Q: The target is the Putative Se/S carrier protein-like domain-containing protein.

Target sequence: MAENKKLSFIATGIRLHMKECFLRFSGLFKRYDYCIAFYSIPEGLKAEKYLKGFKAVSIPLPNEIYKGWGVGILVKEEDKDRLLEHLKENGVSISGLFKRVGTRFEEVR

Starting minibinder: SKEAKEKIAKLFDKVKLATIKTKEEYMEENGLEEDEIDEFELLQTFEEINEDLIEYITKKIIKIIKEDQ

Computed backbone of the complex, before any changes:
């Protein structure tokens, strides 16, 4: 039981890192204006389930924001407020919101 | 370990190459310029075309992590 959950966590991390690699090497990473952070990896993975219909994508929390392992949601400016409200309506708490400033992210909340 | 990290980095080189190939084919097939790319459509296309590669790389990385412990 515990080993299966650990393996699932590792597989999820690998999937997210491959998506980050895709976004960075395709040049698409720069098109997202905000990154949403969460209090825990499970909370971020919960949030991932509510992204349909939004210009948003899940990734590992970018190293520009946090040097450890976490889940982030990249979102475009035009969908930011609507997505934040949608997450709130579905019981997902965020720990922070970061805005892209040049090559960095700066906390807004 | 450093040996495990190098093996994983090598596998991610395959992800980089698959990304470039998929993006080029997507743009050519649809007659698109860089600024015309639908990023969600391209991501979906990447995951669909490279489904077997993604699964292979995931399994290989898990194996490397297990053997390193």
């Amino acid at each position: 039981m515990a080993e299966n959950k650990k393996l699932s966590f590792i597989a999820t991390g690998i999937r997210l890192h491959m998506k980050e690699c895709f976004l960075r090497f395709s040049g698409l990473f720069k098109r997202y204006d905000y990154c949403i952070a969460f209090y825990s990896i499970p909370e971020g993975l919960k949030a991932e389930k509510y992204l349909k219909g939004f210009k948003a994508v899940s990734i590992p929390l970018p190293n520009e924001i946090y040097k450890g392992w976490g889940v982030g949601i990249l979102v475009k400016e035009e969908d930011k407020d609507r997505l934040l409200e949608h997450l709130k309506e579905n019981g997902v708490s965020i720990s922070g919101l970061f805005k892209r400033v040049g090559t960095r992210f700066e906390e807004v909340r | 370990s450093k040996e495990a990290k190098e093996k994983i980095a090598k596998l991610f080189d395959k992800v980089k190459l698959a990304t470039i190939k998929t993006k080029e084919e997507y743009m050519e097939e649809n007659g698109l310029e860089e600024d015309e790319i639908d990023e969600f459509e391209l991501l979906q296309t990447f995951e669909e075309i490279n489904e077997d590669l993604i699964e292979y790389i995931t399994k290989k990385i898990i194996k490397i992590i297990k053997e390193d412990q």

A: None of these binders has been made or tested, so every structure and binding effect is a prediction.

Q: What do the replacements K23F and K66Y do to the starting binder?

A: Lys23, in helix 1, rests against the target's Ser26 and hydrogen-bonds to its backbone, while Lys66, in helix 2, lies on the target's Leu7. The pair is predicted to impair binding greatly, leaving the start as the running best. No reliable bound arrangement emerges. Phenylalanine cannot supply lysine's hydrogen bond, which may matter, but either replacement could be responsible.

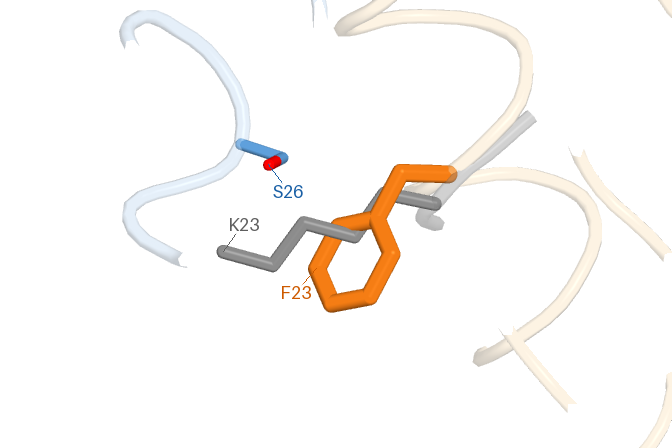
K23F is overlaid on the earlier pose beside target Ser26, with the old side chain gray, the new one orange and target residues blue. These views use one predicted model apiece and draw its polar contacts as dashes; the text goes by what most predictions agree on, which may be fewer bonds.

Q: What about L42F?

A: Leu42, in helix 2, sits against the target's Phe22. This replacement is predicted to impair binding severely. The new ring meets the target's Leu28 instead, and the binder's Val15 loses the target's Cys21. Phenylalanine probably fits poorly in leucine's space and shifts the surrounding packing.

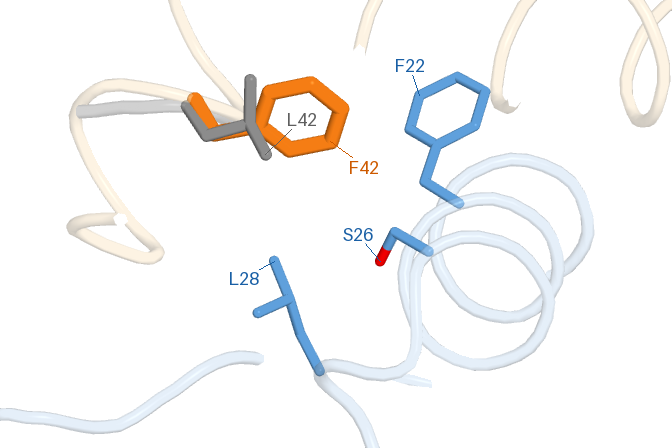
L42F is shown with target Phe22, Ser26 and Leu28.

Q: How does F40I fare?

A: Phe40, early in helix 2, has no lasting contact with the target. Isoleucine is predicted to improve binding, and this design becomes the running best. Ile40 grazes the target's Tyr32 and Ala56, while the binder's Ile37 trades a backbone hydrogen bond to target Arg31 for packing against target Leu28. A smaller aliphatic side chain may settle more easily at this edge.

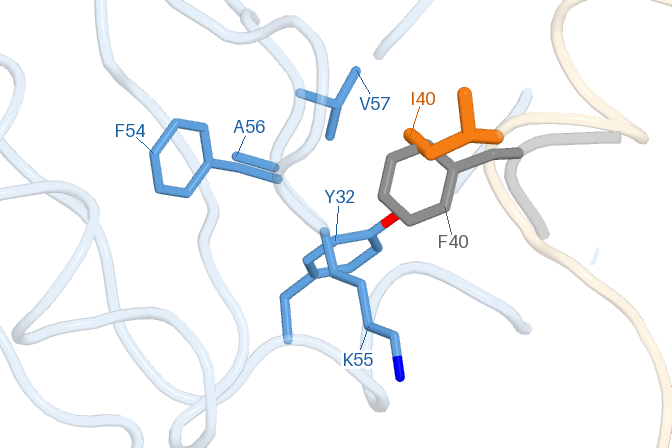
F40I is shown with target Tyr32 and Phe54 through Val57.

Q: And D35E with I54L?

A: Asp35, in the binder's loop, brushes the target's Arg31, and Ile54, in helix 2, leans on the target's Met18. Together the replacements are predicted to improve binding, so both are carried forward. Each keeps its partner, and the binder's Ile37 regains its bond to Arg31 while leaving target Leu28. Glutamate's longer reach toward a positive charge could help, as could leucine's greater ease in a helix, but their effects cannot be separated.

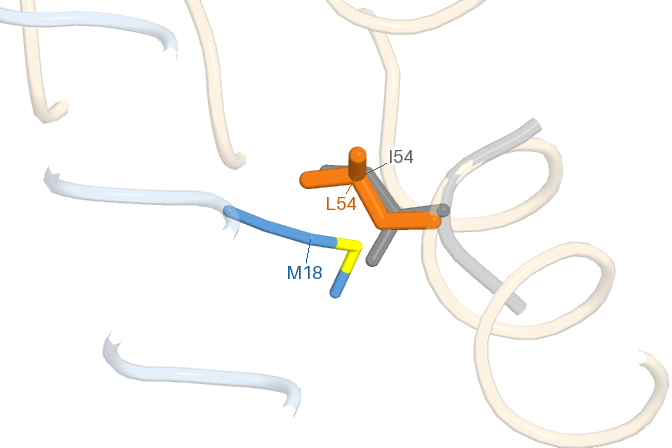
I54L appears beside target Met18.

Q: What happens with K66L?

A: The binder's Lys66 touches the target's Leu7. Predicted binding is essentially unchanged, and the running best keeps lysine. Leucine makes the same contact, although the binder's Ile57 loses the target's Met18. The hydrocarbon part of lysine may already provide all the packing that is useful here.

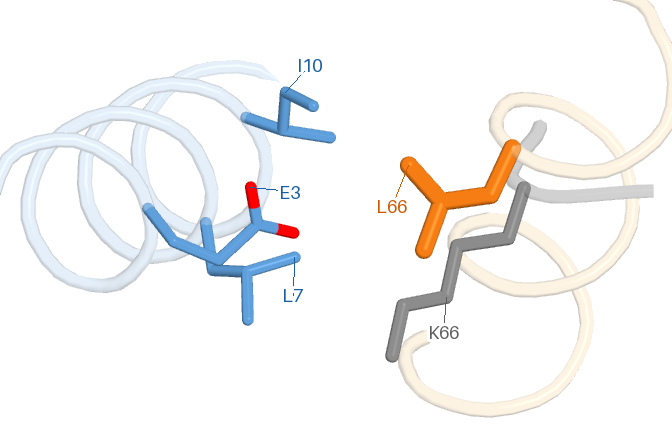
K66L is shown with target Glu3, Leu7 and Ile10.

Q: What comes of T19Y and I37D?

A: Thr19, in helix 1, nestles among the target's Phe22, Phe25 and Ser26, and the loop's Ile37 bonds through its backbone to target Arg31. The design is predicted to impair binding sharply. It cannot be placed on the target with confidence, so its contacts are unknown. Tyrosine may be too large for threonine's niche, though the aspartate could contribute.

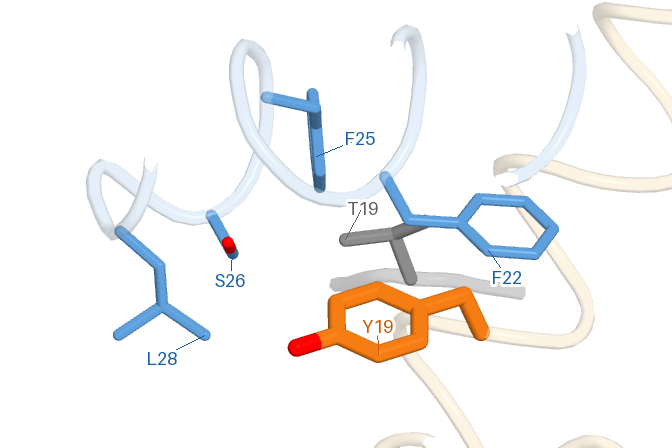
T19Y is drawn with target Phe22, Phe25, Ser26 and Leu28.

Q: How about T19I with T58V?

A: Thr19 occupies that same niche, and Thr58, in helix 2, meets the target's Ile14. These replacements are predicted to impair binding. Ile19 adds the target's Cys21, and Val58 adds the target's Ala11, Arg15 and Met18. However, the binder's Val15 leaves Met18 and Cys21, and its Glu34 loses a salt bridge to target Arg31. The new hydrophobic contacts seem to come at the expense of existing ones.

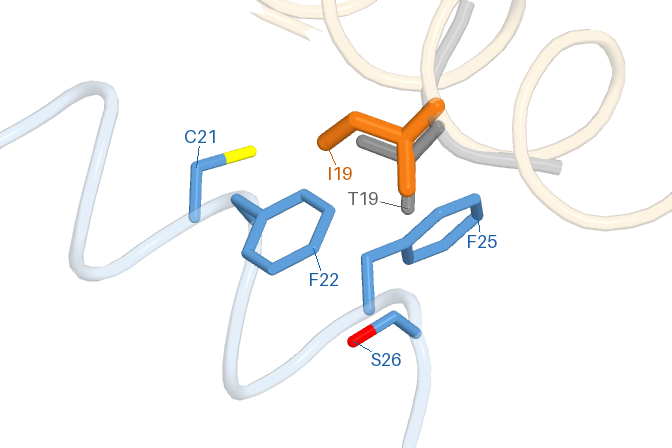
T19I appears among target Cys21, Phe22, Phe25 and Ser26.

Q: What do L43W and I62F do?

A: Both sit in helix 2, where Leu43 lies against the target's Lys19 and Phe22, and Ile62 skims the target's Leu7, Ile10, Ala11 and Ile14. They are predicted to impair binding greatly. Trp43 keeps the same partners and Phe62 packs more fully, but binder Lys16 loses target Cys21 and the Glu34 salt bridge breaks. Despite added contact with target Leu28 and Tyr32, the bulky rings may disturb how the helices sit.

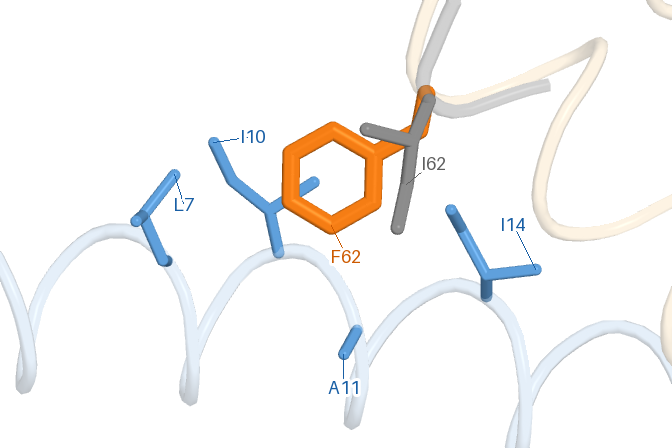
I62F is shown with target Leu7, Ile10, Ala11 and Ile14.

Q: And I37P with L54P?

A: The binder's Ile37 makes its backbone bond to target Arg31, and its Leu54 covers target Met18. The prolines are predicted to impair binding severely, with no dependable complex emerging. Proline lacks an amide hydrogen and restricts the backbone, so it plausibly disrupts helix 2, reshapes the loop, or both.

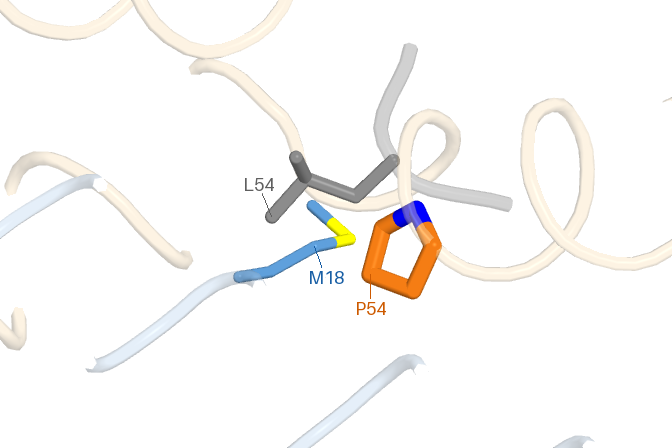
L54P is drawn beside target Met18.

Q: What is the effect of I37D with K66I?

A: Ile37 links the loop to the target's Arg31, and Lys66 rests on the target's Leu7. This combination is predicted to impair binding. Asp37 keeps the backbone bond and adds a salt bridge to Arg31, and Ile66 still meets Leu7, but the binder's Glu34 loses its backbone bond to Arg31. Another negative charge in an already acidic loop may cost more than the salt bridge returns.

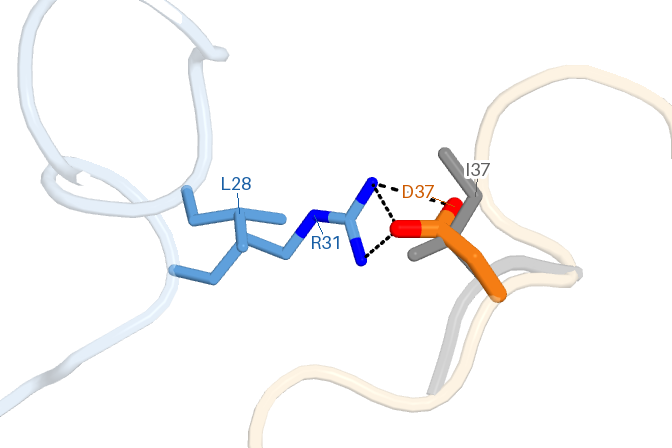
I37D appears with target Leu28 and Arg31.

Q: What about E39W on its own?

A: Glu39, near the start of helix 2, lies against the target's Leu28 and Arg31 and forms salt bridges with target Arg31 and Lys76. Tryptophan is predicted to impair binding by a wide margin. It spreads over target Ser26, Gly27, Leu28 and Arg31, but those salt bridges vanish, as do the backbone bonds from binder Glu34 and Ile37. The carboxylate likely both complements the positive patch and positions Arg31 for the loop.

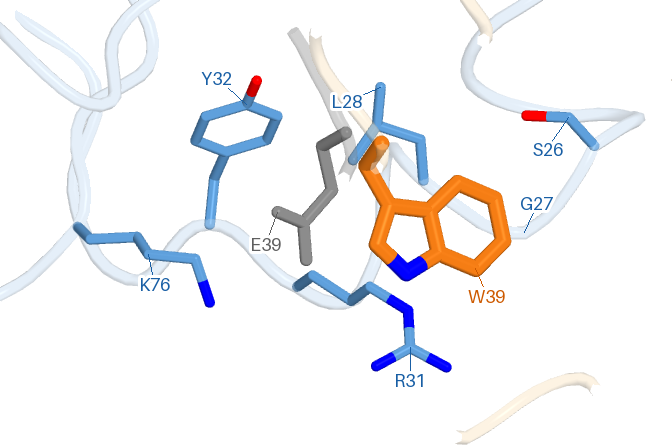
E39W is shown with target Ser26, Gly27, Leu28, Arg31, Tyr32 and Lys76.

Q: How do K5G and I40L fare?

A: Lys5, in helix 1, makes no persistent contact, and Ile40 lightly touches the target's Tyr32, Ala56 and Val57. The pair is predicted to improve binding and joins the running best. Gly5 has no steady partner either, while Leu40 also brushes target Phe54 and Lys55. Binder Ile37 gains target Leu28 and binder Glu39 gains target Tyr32, although Glu34 loses its salt bridge. Leucine may seat this region better, but an indirect effect of glycine remains possible.

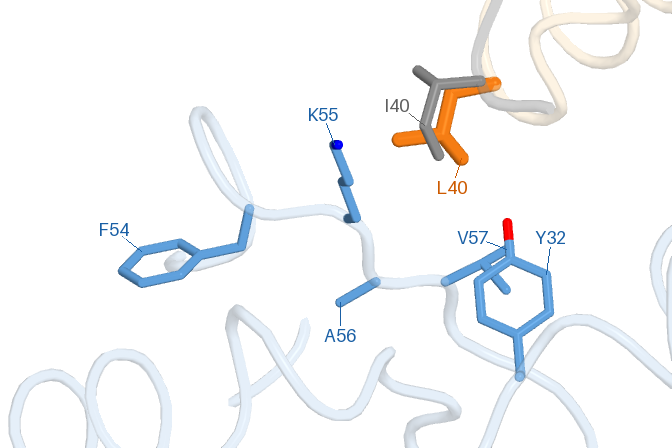
I40L is drawn with target Tyr32 and Phe54 through Val57.

Q: What happens with K16F and I62E?

A: Lys16, in helix 1, lies along the target's Cys21 and Phe25, and Ile62 skims the target's nonpolar patch around Ile14. The design is predicted to impair binding. Phe16 retains only Phe25, and the binder's Val15 moves from target Met18 and Cys21 to Phe25. Glu62 stays in faint contact with the patch. A charge beside nonpolar residues and shifted helix 1 packing are both plausible costs.

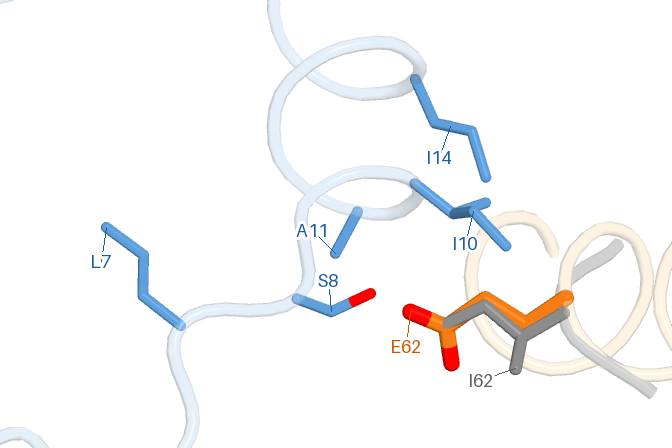
I62E appears with target Leu7, Ser8, Ile10, Ala11 and Ile14.

Q: And I20M with L40I?

A: Ile20, in helix 1, has no regular partner, while Leu40 grazes the target's Tyr32 and Phe54 through Val57. Binding is predicted to stay about level, so the running best stands. Met20 reaches target Phe25, but Ile40 brushes only Tyr32 and Ala56, and binder Ile37 and Glu39 lose target Leu28 and Tyr32, respectively. The gain and losses may cancel, or each may matter little.

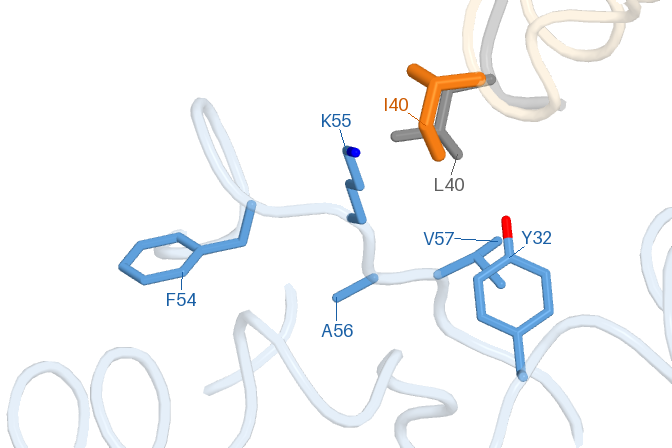
L40I is shown with target Tyr32 and Phe54 through Val57.

Q: What do K16A and F46K do?

A: Lys16 contacts the target's Cys21 and Phe25, and Phe46, in helix 2, presses on the target's Phe22. These replacements are predicted to impair binding drastically, and the binder's placement becomes uncertain. Exchanging an aromatic ring for a charge in the hydrophobic center is a likely cause, though shortening Lys16 may add to it.

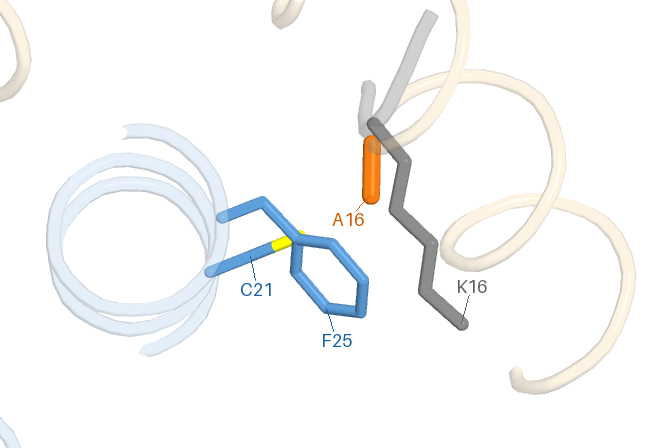
K16A is overlaid on the earlier pose beside target Cys21 and Phe25.

Q: How about V15I with E34T?

A: Val15, in helix 1, touches the target's Met18 and Cys21, and the loop's Glu34 hydrogen-bonds through its backbone to target Arg31. The prediction is for little change in binding, and neither replacement is kept. Both preserve those contacts, probably because isoleucine resembles valine and a backbone bond can survive a change of side chain.

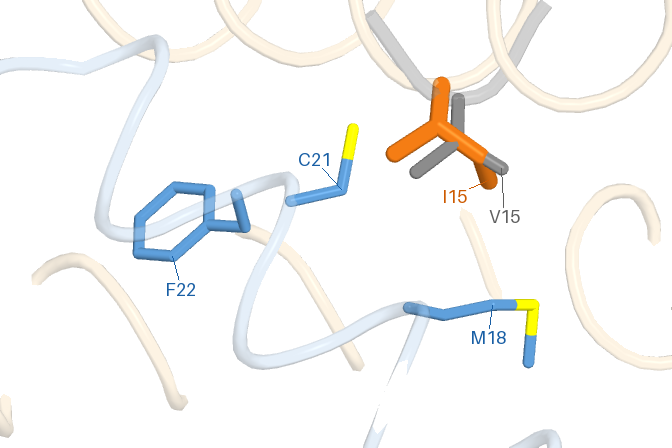
V15I is drawn with target Met18, Cys21 and Phe22.

Q: What comes of K16A with L40F?

A: Lys16 spans the target's Cys21 and Phe25, and Leu40 brushes the target's edge around Ala56. Together the replacements are predicted to impair binding. Ala16 keeps only Phe25. Phe40 settles on target Lys55 and Ala56, but binder Ile37 loses target Leu28, and binder Glu39 stops packing against target Arg31 and Tyr32. The ring may gain its contacts by displacing its neighbors, though alanine could share the blame.

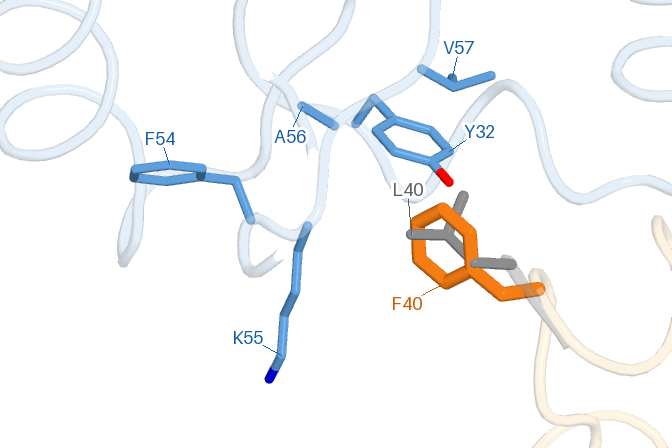
L40F appears with target Tyr32 and Phe54 through Val57.

Q: And L40F with I65V?

A: Leu40 sits at that same edge, and Ile65, late in helix 2, just reaches the target's Ile10. This design is also predicted to impair binding. Val65 keeps its light touch, Phe40 finds no stable partner, and the same contacts with target Leu28 and Tyr32 disappear. Alongside F40I, this suggests that position 40 suits an aliphatic side chain better than phenylalanine.

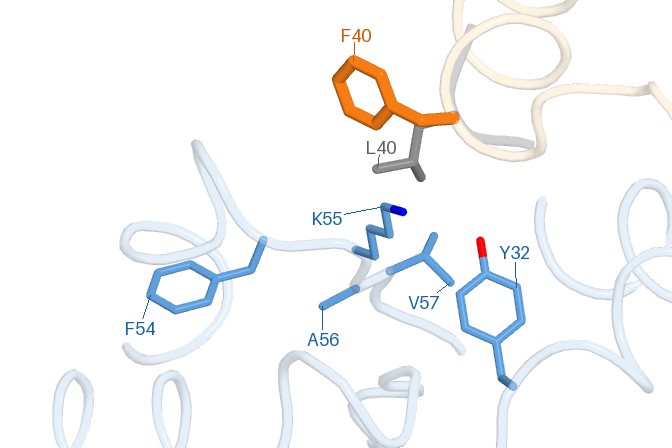
L40F is shown beside target Tyr32 and Phe54 through Val57.

Q: What about T19M and L43F?

A: Thr19 sits among the target's Phe22, Phe25 and Ser26, and Leu43 meets the target's Lys19 and Phe22. The pair is predicted to impair binding greatly. Phe43 keeps its partners, while Met19 exchanges Ser26 for target Cys21. Binder Val15 loses target Met18 and Cys21, and binder Lys23 no longer packs against Ser26. Extra bulk around Phe22 may push helix 1 out of position.

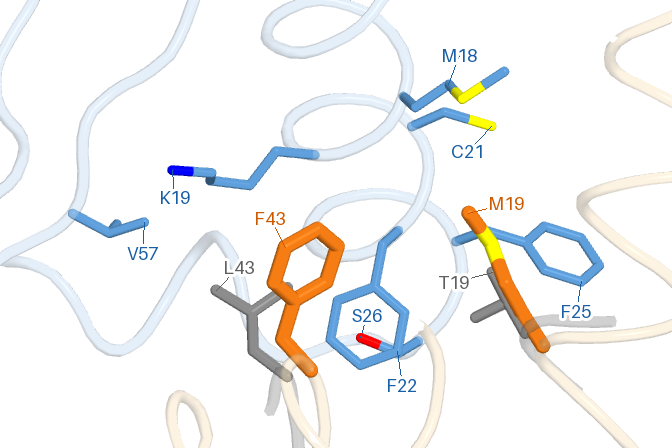
T19M and L43F are drawn with target Met18, Lys19, Cys21, Phe22, Phe25, Ser26 and Val57.

Q: Which design is best overall?

A: The one carrying K5G, D35E, F40L and I54L relative to the start. Together these are predicted to improve binding greatly, and the interface is modelled with confidence.

Final sequence: SKEAGEKIAKLFDKVKLATIKTKEEYMEENGLEEEEIDELELLQTFEEINEDLLEYITKKIIKIIKEDQ

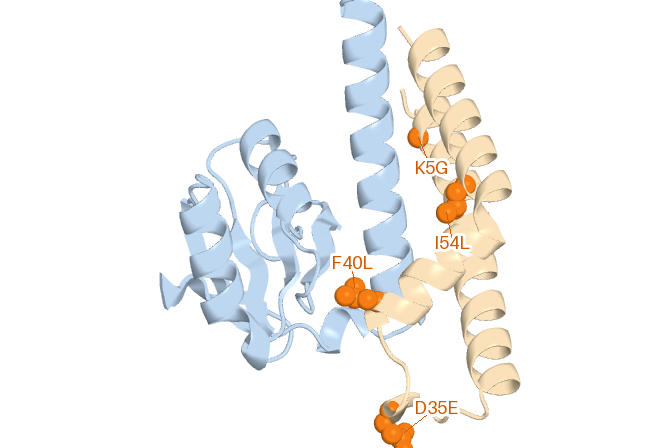
The final complex shows the target in pale blue, the binder in pale orange and the side chains that differ from the start as orange spheres.

Q: What does this target want from a binder?

A: The predictions favor a closely fitted, mostly hydrophobic face over the target's Met18, Cys21, Phe22 and Phe25. The binder supplies Phe12, Val15, the long chain of Lys16 and a small Thr19 from helix 1, with aliphatic Leu42, Leu43 and Leu54 and aromatic Phe46 from helix 2. Its Thr58 and Ile61 cover target Ile14, and its Lys23 hydrogen-bonds to target Ser26.

They also favor an acidic residue at binder position 39, facing the target's Arg31 and Lys76, a loop whose backbone holds Arg31 at positions 34 and 37, and leucine or isoleucine at 40. Isoleucine at 15, threonine at 34 and leucine at 66 appear tolerated.

They disfavor tryptophan at 39 and phenylalanine at 40 or 42. Paired replacements argue, less directly, against larger residues at 19 and 43, charges at 46 and 62, aspartate at 37, and proline in the loop or helix 2. Added contacts tend not to improve predicted binding when they displace the central packing or the bonds around the target's Arg31.